Engineer: The site on this archease, from Ignavibacteria, is mostly loop, with greasy side chains interspersed among acidic ones. How does a helical minibinder cover the first kind while accommodating the second?

Target sequence: MYNYKFIEHTADIAVELTSSTIEELFLCAVDAWNKAMLDAEILYDDEKIKLDFEADSLEELLVNFLSEINYLFLSKKWFCTSAEDLKLVHTDKYKLTARLAGLTVQPSKIDFKEEIKAITYHQLEIKKEKDEYTTRIIFDI

Starting binder: QESEIYEIFLSFLRLMFKIVKDLENKNDESSKEKFSYLKQIVVALVELFKKIADSSKNSSVGAVIAENMDALKDRIDKKLQ

Computed backbone of the complex, before any changes:
């Protein structure tokens, strides 16, 4: 179970995420990024992309994950619609594997709300209390 | 008003994609007949949307709805060939 809420911000896009598991927090982040880009949901995909990341912290892992999703859109117009098979393990480092689902979009056909320049570390902290993960992410626009 | 109608279309399309995915996963002998019924529903939905959307013209939400309907129709057609 997860949920996101966009928060007022003067210059950028701020979103609060909540989830029951850390994997769901990352799925929530993808959904929030997707909603920031487009008001209506694209309900299909035609391509899957496998990702594999590691980092020394969950916050770094989250920024790297979302930064790749955003990079695929900025560089190739490949629009991520969801993430599947997301697994996160912690040994000496945090490791994430996932399969992104998405499609290449023609900008002339779909009018995106924003151009997100970067996923930022500003005020980023993933907190866990009992059975709930929470964080706040700022998308630089 | 128009945003409410578009949300209803998106909600129904979301349900339709789920039904198609479930039928694809079952992949049994009766699935072709069910896909034929689903195609009739999608064709009707496309015609209704054309009548509603003509006055809206090229809204970003309307464009996404049209893309979703085209993709759903194509996905069903592949199962019926």
């Amino acid at each position: 179970m997860y949920n996101y809420k966009f928060i007022e911000h003067t210059a950028d896009i701020a979103v609060e995420l909540t989830s029951s598991t850390i994997e769901e927090l990352f799925l929530c982040a993808v959904d929030a990024w997707n909603k920031a880009m487009l008001d209506a949901e694209i309900l299909y995909d035609d391509e899957k992309i496998k990702l594999d990341f590691e980092a020394d912290s969950l916050e770094e892992l989250l920024v790297n994950f979302l930064s790749e999703i955003n990079y695929l859109f900025l560089s190739k117009k490949w629009f991520c619609t969801s993430a599947e098979d997301l697994k996160l393990v912690h040994t000496d480092k945090y490791k994430l594997t996932a399969r992104l689902a998405g499609l290449t979009v023609q900008p002339s056909k779909i009018d995106f709300k924003e151009e997100i320049k970067a996923i930022t570390y500003h005020q980023l902290e993933i907190k866990k209390e009992k059975d709930e993960y929470t964080t706040r992410i700022i998308f630089d626009i | 008003q128009e945003s409410e109608i578009y949300e209803i279309f998106l909600s129904f399309l979301r349900l339709m994609f789920k039904i198609v995915k479930d039928l694809e996963n079952k992949n049994d002998e009766s699935s072709k007949e069910k896909f034929s019924y689903l195609k009739q529903i999608v064709v009707a939905l496309v015609e209704l949307f054309k009548k509603i959307a003509d006055s809206s013209k090229n809204s970003s939400v309307g464009a996404v709805i049209a893309e979703n309907m085209d993709a759903l129709k194509d996905r069903i057609d592949k199962k019926l060939q």

Analyst: Every structure and binding change here is a computational prediction, and none is an observation. On the binder's helix 1, Leu10 rests on target Ala40, Arg14 forms a salt bridge with Glu41 and leans on Leu43, and Phe17 covers Leu43 and Tyr44. On helix 3, Val61 meets target Ala40, Val64 fits against Leu38, Ala40 and Ile42, and Glu67 pairs with Lys109. Binder Asn68 hydrogen-bonds to the backbone of target Glu41 and Leu43, and Ala71 lies against Tyr44.

Engineer: What does A71R+L72M do to that baseline?

Analyst: Computed binding goes down sharply. On helix 3, Ala71 offers target Tyr44 just a methyl group, while Leu72 has no lasting contact. Arginine brings length and charge, but the variant has no reliable placement, so the cause is unclear.

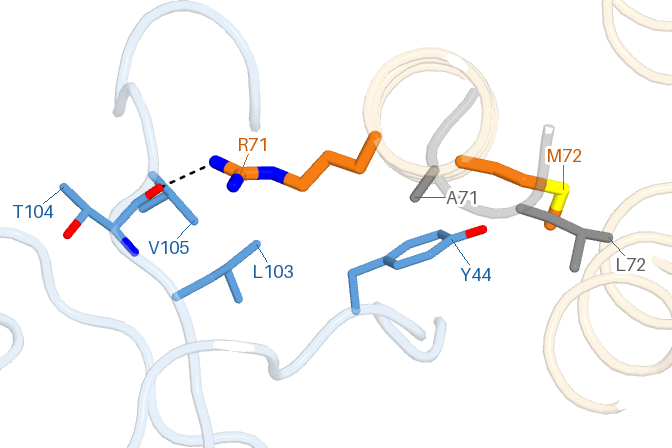
A71R+L72M near target Tyr44, Leu103, Thr104 and Val105, with old side chains gray, new ones orange and target residues blue. Throughout, dashed lines are the polar contacts of just the one model drawn; only those that persist from model to model count as bonds in the text.

Engineer: And Q40P+N68V+A71R?

Analyst: It scores far below the baseline, with no dependable pose. Valine lacks the amide through which Asn68 bonds to the target backbone. Proline could also distort helix 2, where the binder's Gln40 makes no steady contact, and Arg71 is present again, so the blame can't be assigned.

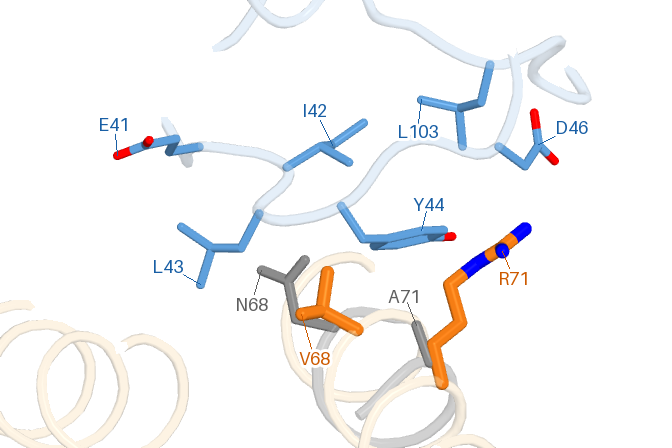
A71R and N68V overlaid on the baseline pose, near target Glu41, Leu43 and Tyr44.

Engineer: What about F17A+S60A?

Analyst: The predicted loss is large, and the binder finds no convincing position. Alanine removes the ring covering target Leu43 and Tyr44. Ser60 only grazes target Asp111, so I suspect the missing ring, though neither replacement appears alone.

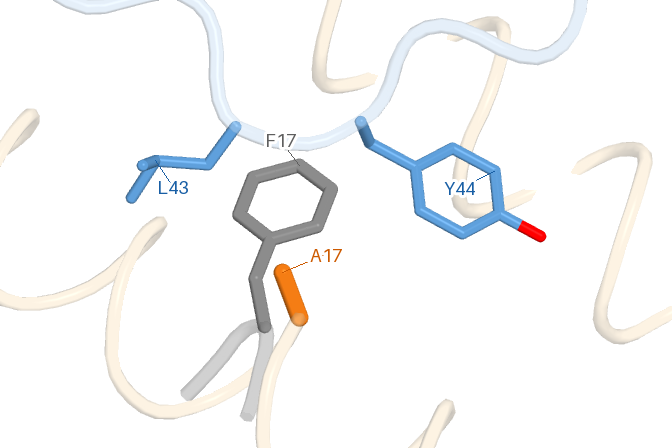
F17A beside target Leu43 and Tyr44.

Engineer: How does L10Y+R14I+F17K fare?

Analyst: It is expected to be a much weaker binder. Helix 1 gains bulk beside target Ala40, loses the charge that pairs with Glu41, and has lysine where a ring meets Leu43. Any of these might explain why its placement is uncertain.

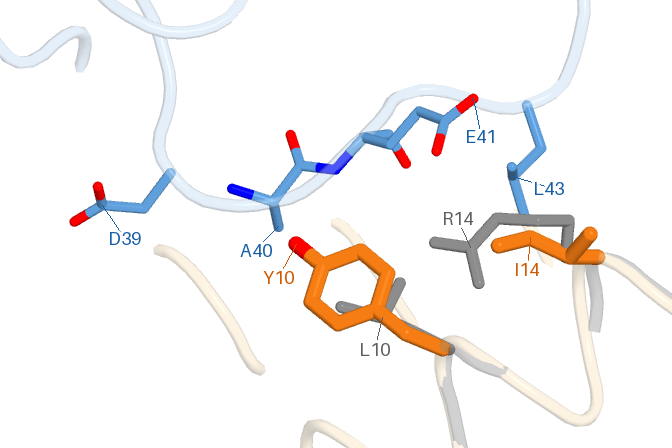
L10Y and R14I overlaid on the baseline pose, near target Asp39, Ala40, Glu41 and Leu43.

Engineer: Then L13I+R14S+V64Y?

Analyst: Predicted affinity falls steeply, leaving no trustworthy complex. Leu13 only brushes target Leu43, but serine cannot replace Arg14's salt bridge, and tyrosine may be too big for Val64's space against target Leu38, Ala40 and Ile42.

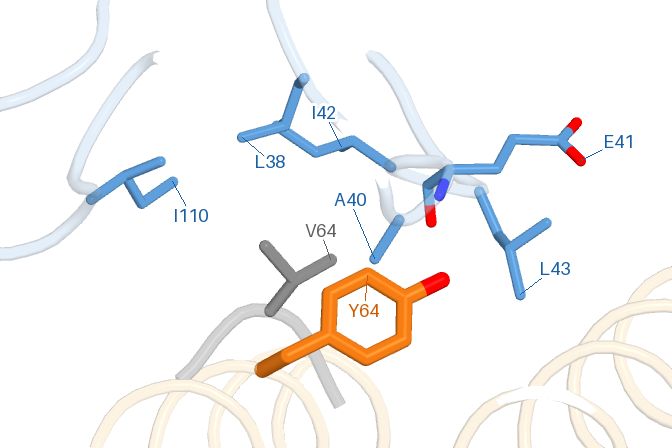
V64Y overlaid on the baseline pose, near target Leu38, Ala40 and Ile42.

Engineer: What happens with F17L+S60R+A63Y?

Analyst: Computed binding drops a long way, and the pose is unresolved. Leucine stays hydrophobic but lacks Phe17's flat face. Ser60 and Ala63, small residues skimming target Asp111 and Lys109, both become bulky, so crowding is another possible cause.

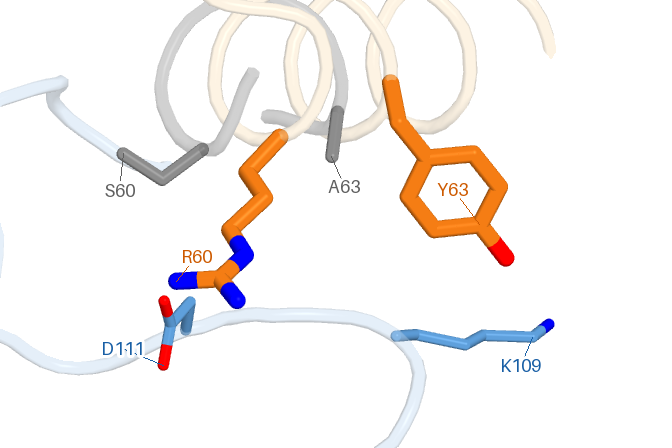
S60R+A63Y overlaid on the baseline pose, near target Lys109 and Asp111.

Engineer: And L13M+R14Y?

Analyst: That is a large predicted loss, with no settled geometry. Methionine is a mild change at the edge of target Leu43, whereas tyrosine cannot supply the positive charge Arg14 presents to Glu41. The latter seems the likelier cause.

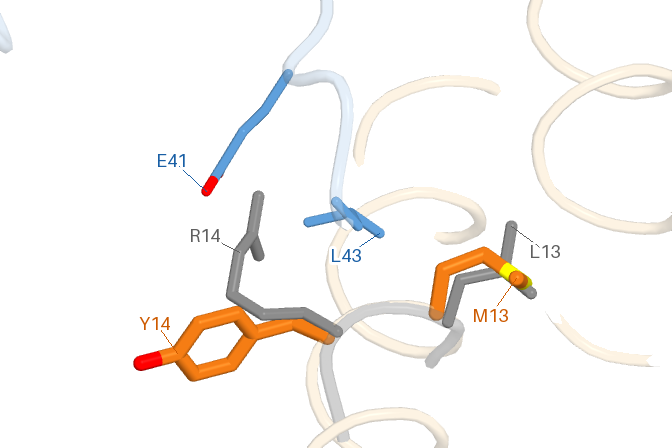
R14Y+L13M overlaid on the baseline pose, near target Glu41 and Leu43.

Engineer: What about K21R+E67L+D74E?

Analyst: Predicted affinity rises, and this becomes the baseline. Position 67 gives up its salt bridge to target Lys109, and leucine instead nestles against Ile42, Tyr44 and Ile110. Arg21 picks up a faint contact with target Leu43, while Glu74, like Asp74, has no stable partner. Burying hydrophobic surface plausibly outweighs a salt bridge that competes with water, although the three replacements aren't separated.

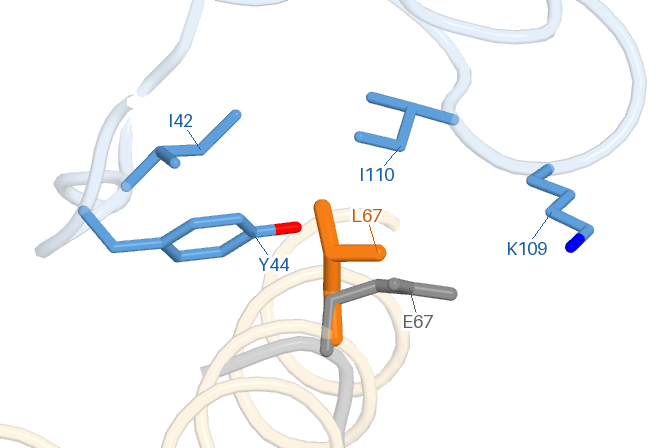
E67L among target Ile42, Tyr44, Lys109 and Ile110.

Engineer: From there, F17S+A63K?

Analyst: It scores well below the new baseline and has no credible pose. Serine is too small and polar to cover target Leu43 and Tyr44 as Phe17 does. Lys63 might also repel target Lys109, which Ala63 lightly touches.

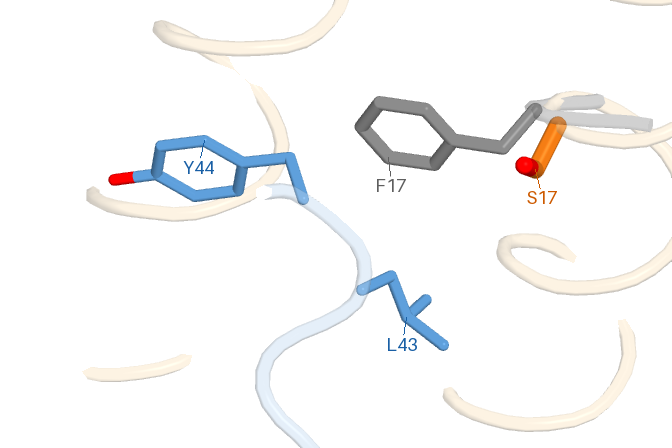
F17S overlaid on the baseline pose, near target Leu43 and Tyr44.

Engineer: How about L13Y+F17I+A63E?

Analyst: Computed binding goes down heavily. Glu63 could in principle pair with target Lys109, but no reliable arrangement emerges. Branched isoleucine may not reproduce Phe17's fit on target Leu43 and Tyr44, and Tyr13 adds bulk nearby.

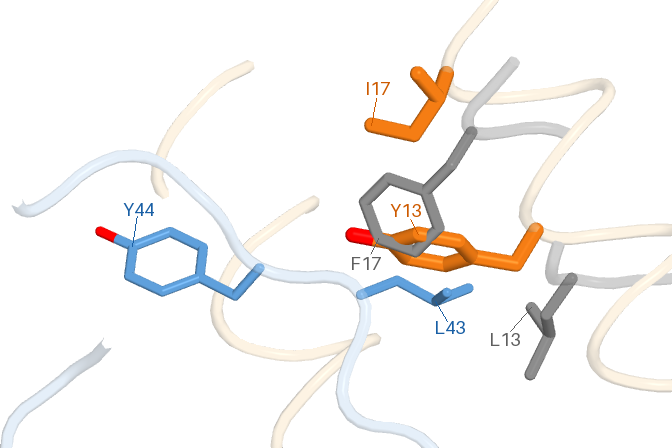
F17I+L13Y beside target Leu43 and Tyr44.

Engineer: And A63P+V64T+A71S?

Analyst: Predicted affinity falls, and the binder shifts. Pro63 grazes target Ala40 instead of Lys109. Thr64 leaves Val64's hydrophobic niche, hydrogen-bonding to the backbone of target Glu41 and resting on Glu41 and Leu43. Ser71 keeps target Tyr44 and adds a hydrogen bond to it.

Engineer: What changes around them?

Analyst: Binder Glu74 and Arg75 gain salt bridges to target Lys109 and Asp46, and Leu13 settles onto Leu43. But Phe17 loses target Leu43, Val61 loses Ala40, and Leu67 loses Ile42. The new polar contacts apparently don't repay the lost packing.

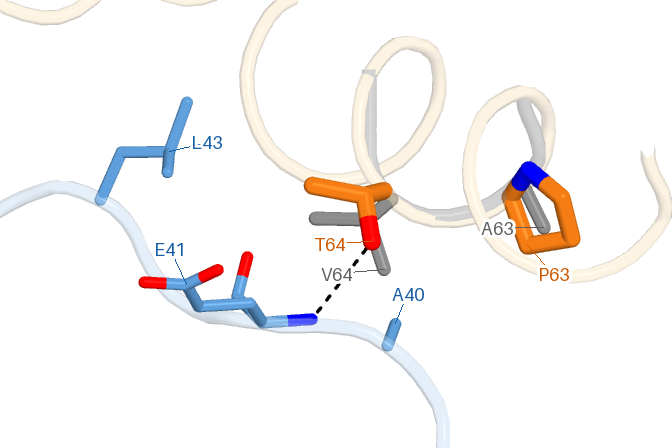
V64T+A63P near target Ala40, Glu41 and Leu43, with the old binder overlaid on the new pose.

Engineer: What does R14Q+V61P+A63G give?

Analyst: A severe predicted loss, without a firm placement. Glutamine has no charge for target Glu41. Proline replaces Val61 at target Ala40, and both it and glycine tend to destabilize helices, so helix 3 may suffer too.

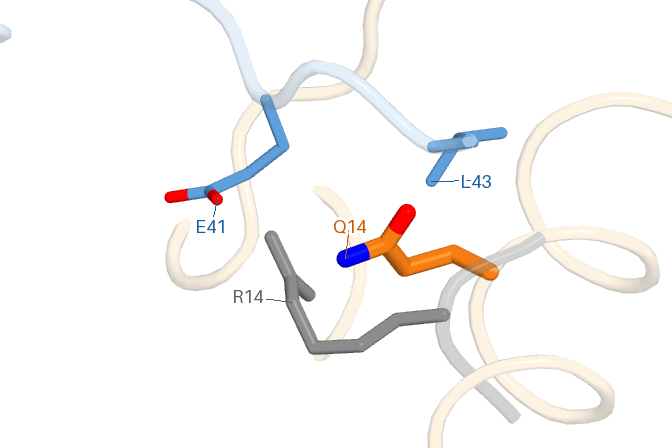
R14Q beside target Glu41 and Leu43.

Engineer: And R14K+V61R+A71I?

Analyst: It is expected to be a far weaker binder, and its pose is doubtful. Lysine keeps Arg14's charge but lacks its reach and forked tip for target Glu41. Arg61 puts a charge by target Ala40, and Ile71 adds branching by Tyr44, so this doesn't show that lysine alone fails.

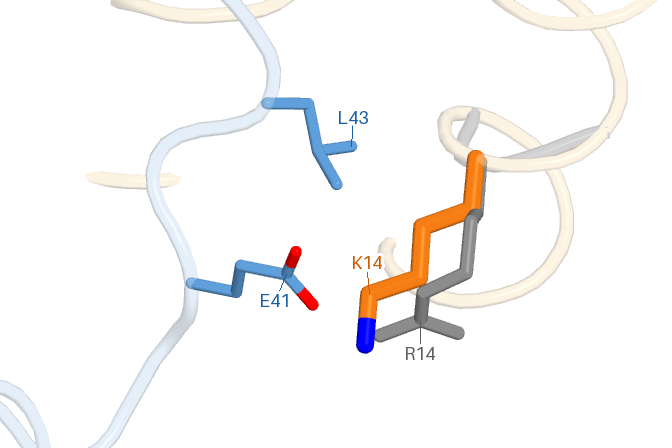
R14K overlaid on the baseline pose, near target Glu41 and Leu43.

Engineer: What about L13H+F17W+V64F?

Analyst: It scores far below the baseline, with no clear binding mode. Histidine adds polarity near target Leu43, and tryptophan enlarges the ring over Leu43 and Tyr44. Phe64, like Tyr64 earlier, may overfill the space by target Leu38 and Ile42.

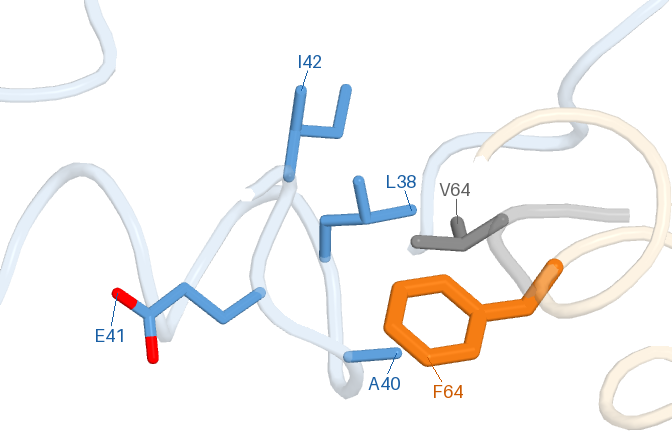
V64F overlaid on the baseline pose, near target Leu38, Ala40 and Ile42.

Engineer: And L67M+A71P?

Analyst: Computed binding goes down greatly. Met67 keeps target Ile42 but trades Tyr44 and Ile110 for Leu38 and Ala40. Meanwhile Val64 loses target Leu38 and Ile42, and Val61 loses Ala40. Pro71 still meets target Tyr44 but may bend helix 3. Leu13 gains packing on target Leu43, and Arg21 pairs with Asp45 while nearing the like charge of Lys48. The disrupted helix 3 packing probably dominates.

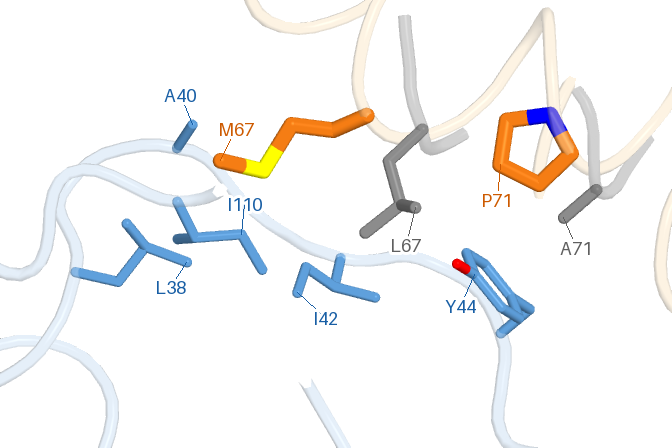
L67M+A71P near target Leu38, Ala40, Ile42, Tyr44 and Ile110.

Engineer: How does V61Y+A71H do?

Analyst: It is a predicted gain, and both replacements join the baseline. Tyr61 keeps valine's contact with target Ala40 and extends to Asp39. His71 presents a ring to target Tyr44 in place of a methyl. Binder Leu10 now also reaches target Leu43, and Ser60 hydrogen-bonds to the backbone of Asp111. The rings probably cover more surface, but their individual shares are unknown.

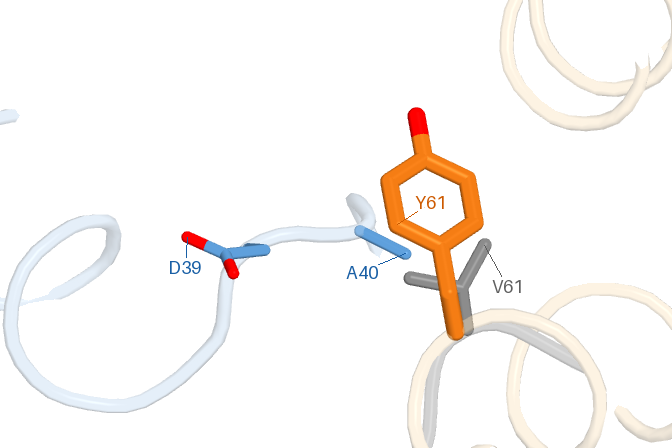
V61Y beside target Asp39 and Ala40.

Engineer: And H71R+L72M?

Analyst: Predicted affinity falls, so the baseline stands. Arg71 stays against target Tyr44 and adds a salt bridge to Asp46, while Met72, like Leu72, has no lasting contact. The contacts don't explain the loss. Histidine's ring may suit Tyr44 better, or Met72 may unsettle the binder itself.

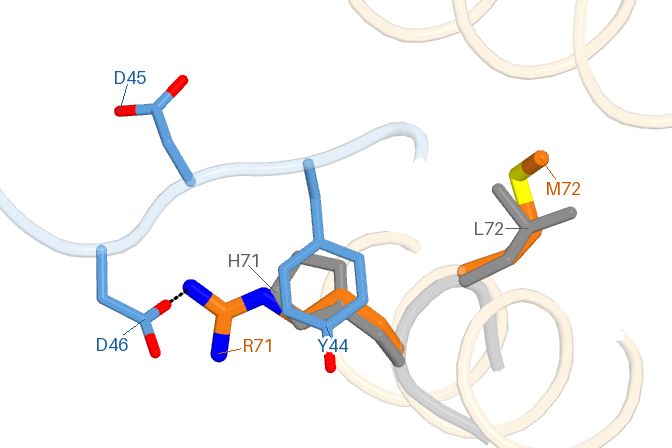
H71R+L72M near target Tyr44, Asp45 and Asp46.

Engineer: Which design is best overall?

Analyst: The one carrying K21R+V61Y+E67L+A71H+D74E. It is expected to be a much stronger binder than the start, and its modelled interface is confident.

Final binder: QESEIYEIFLSFLRLMFKIVRDLENKNDESSKEKFSYLKQIVVALVELFKKIADSSKNSSYGAVIALNMDHLKERIDKKLQ

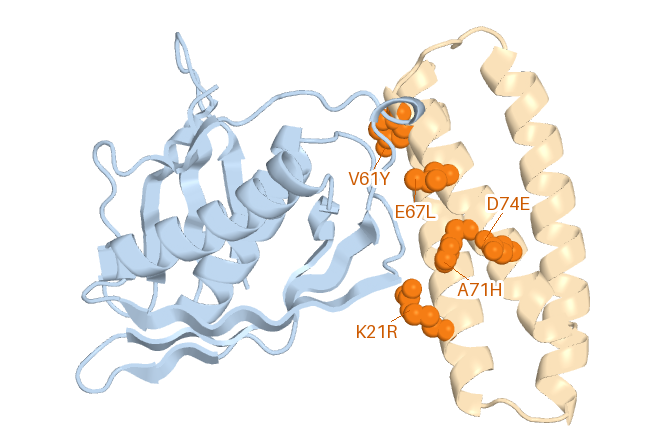
The final complex, with the target pale blue, the binder pale orange and side chains that differ from the start as orange spheres.

Engineer: So what does this target want?

Analyst: The predictions favor close packing along its loop from Leu38 to Tyr44. Binder Leu10 and Phe17 cover target Leu43, compact Val64 fits Leu38, Ala40 and Ile42, and Leu67 lies on Ile42 and Tyr44. Rings at binder positions 61 and 71 suit the ends of the patch. Polar groups have specific partners: Arg14 takes target Glu41, while Asn68 and Ser60 bond to target backbone.

They disfavor variants that replace binder Arg14 or Phe17, put an aromatic at 64, introduce proline into the helices, or gain polar contacts while losing that packing. Every round combines replacements, so these preferences remain inferences about individual positions.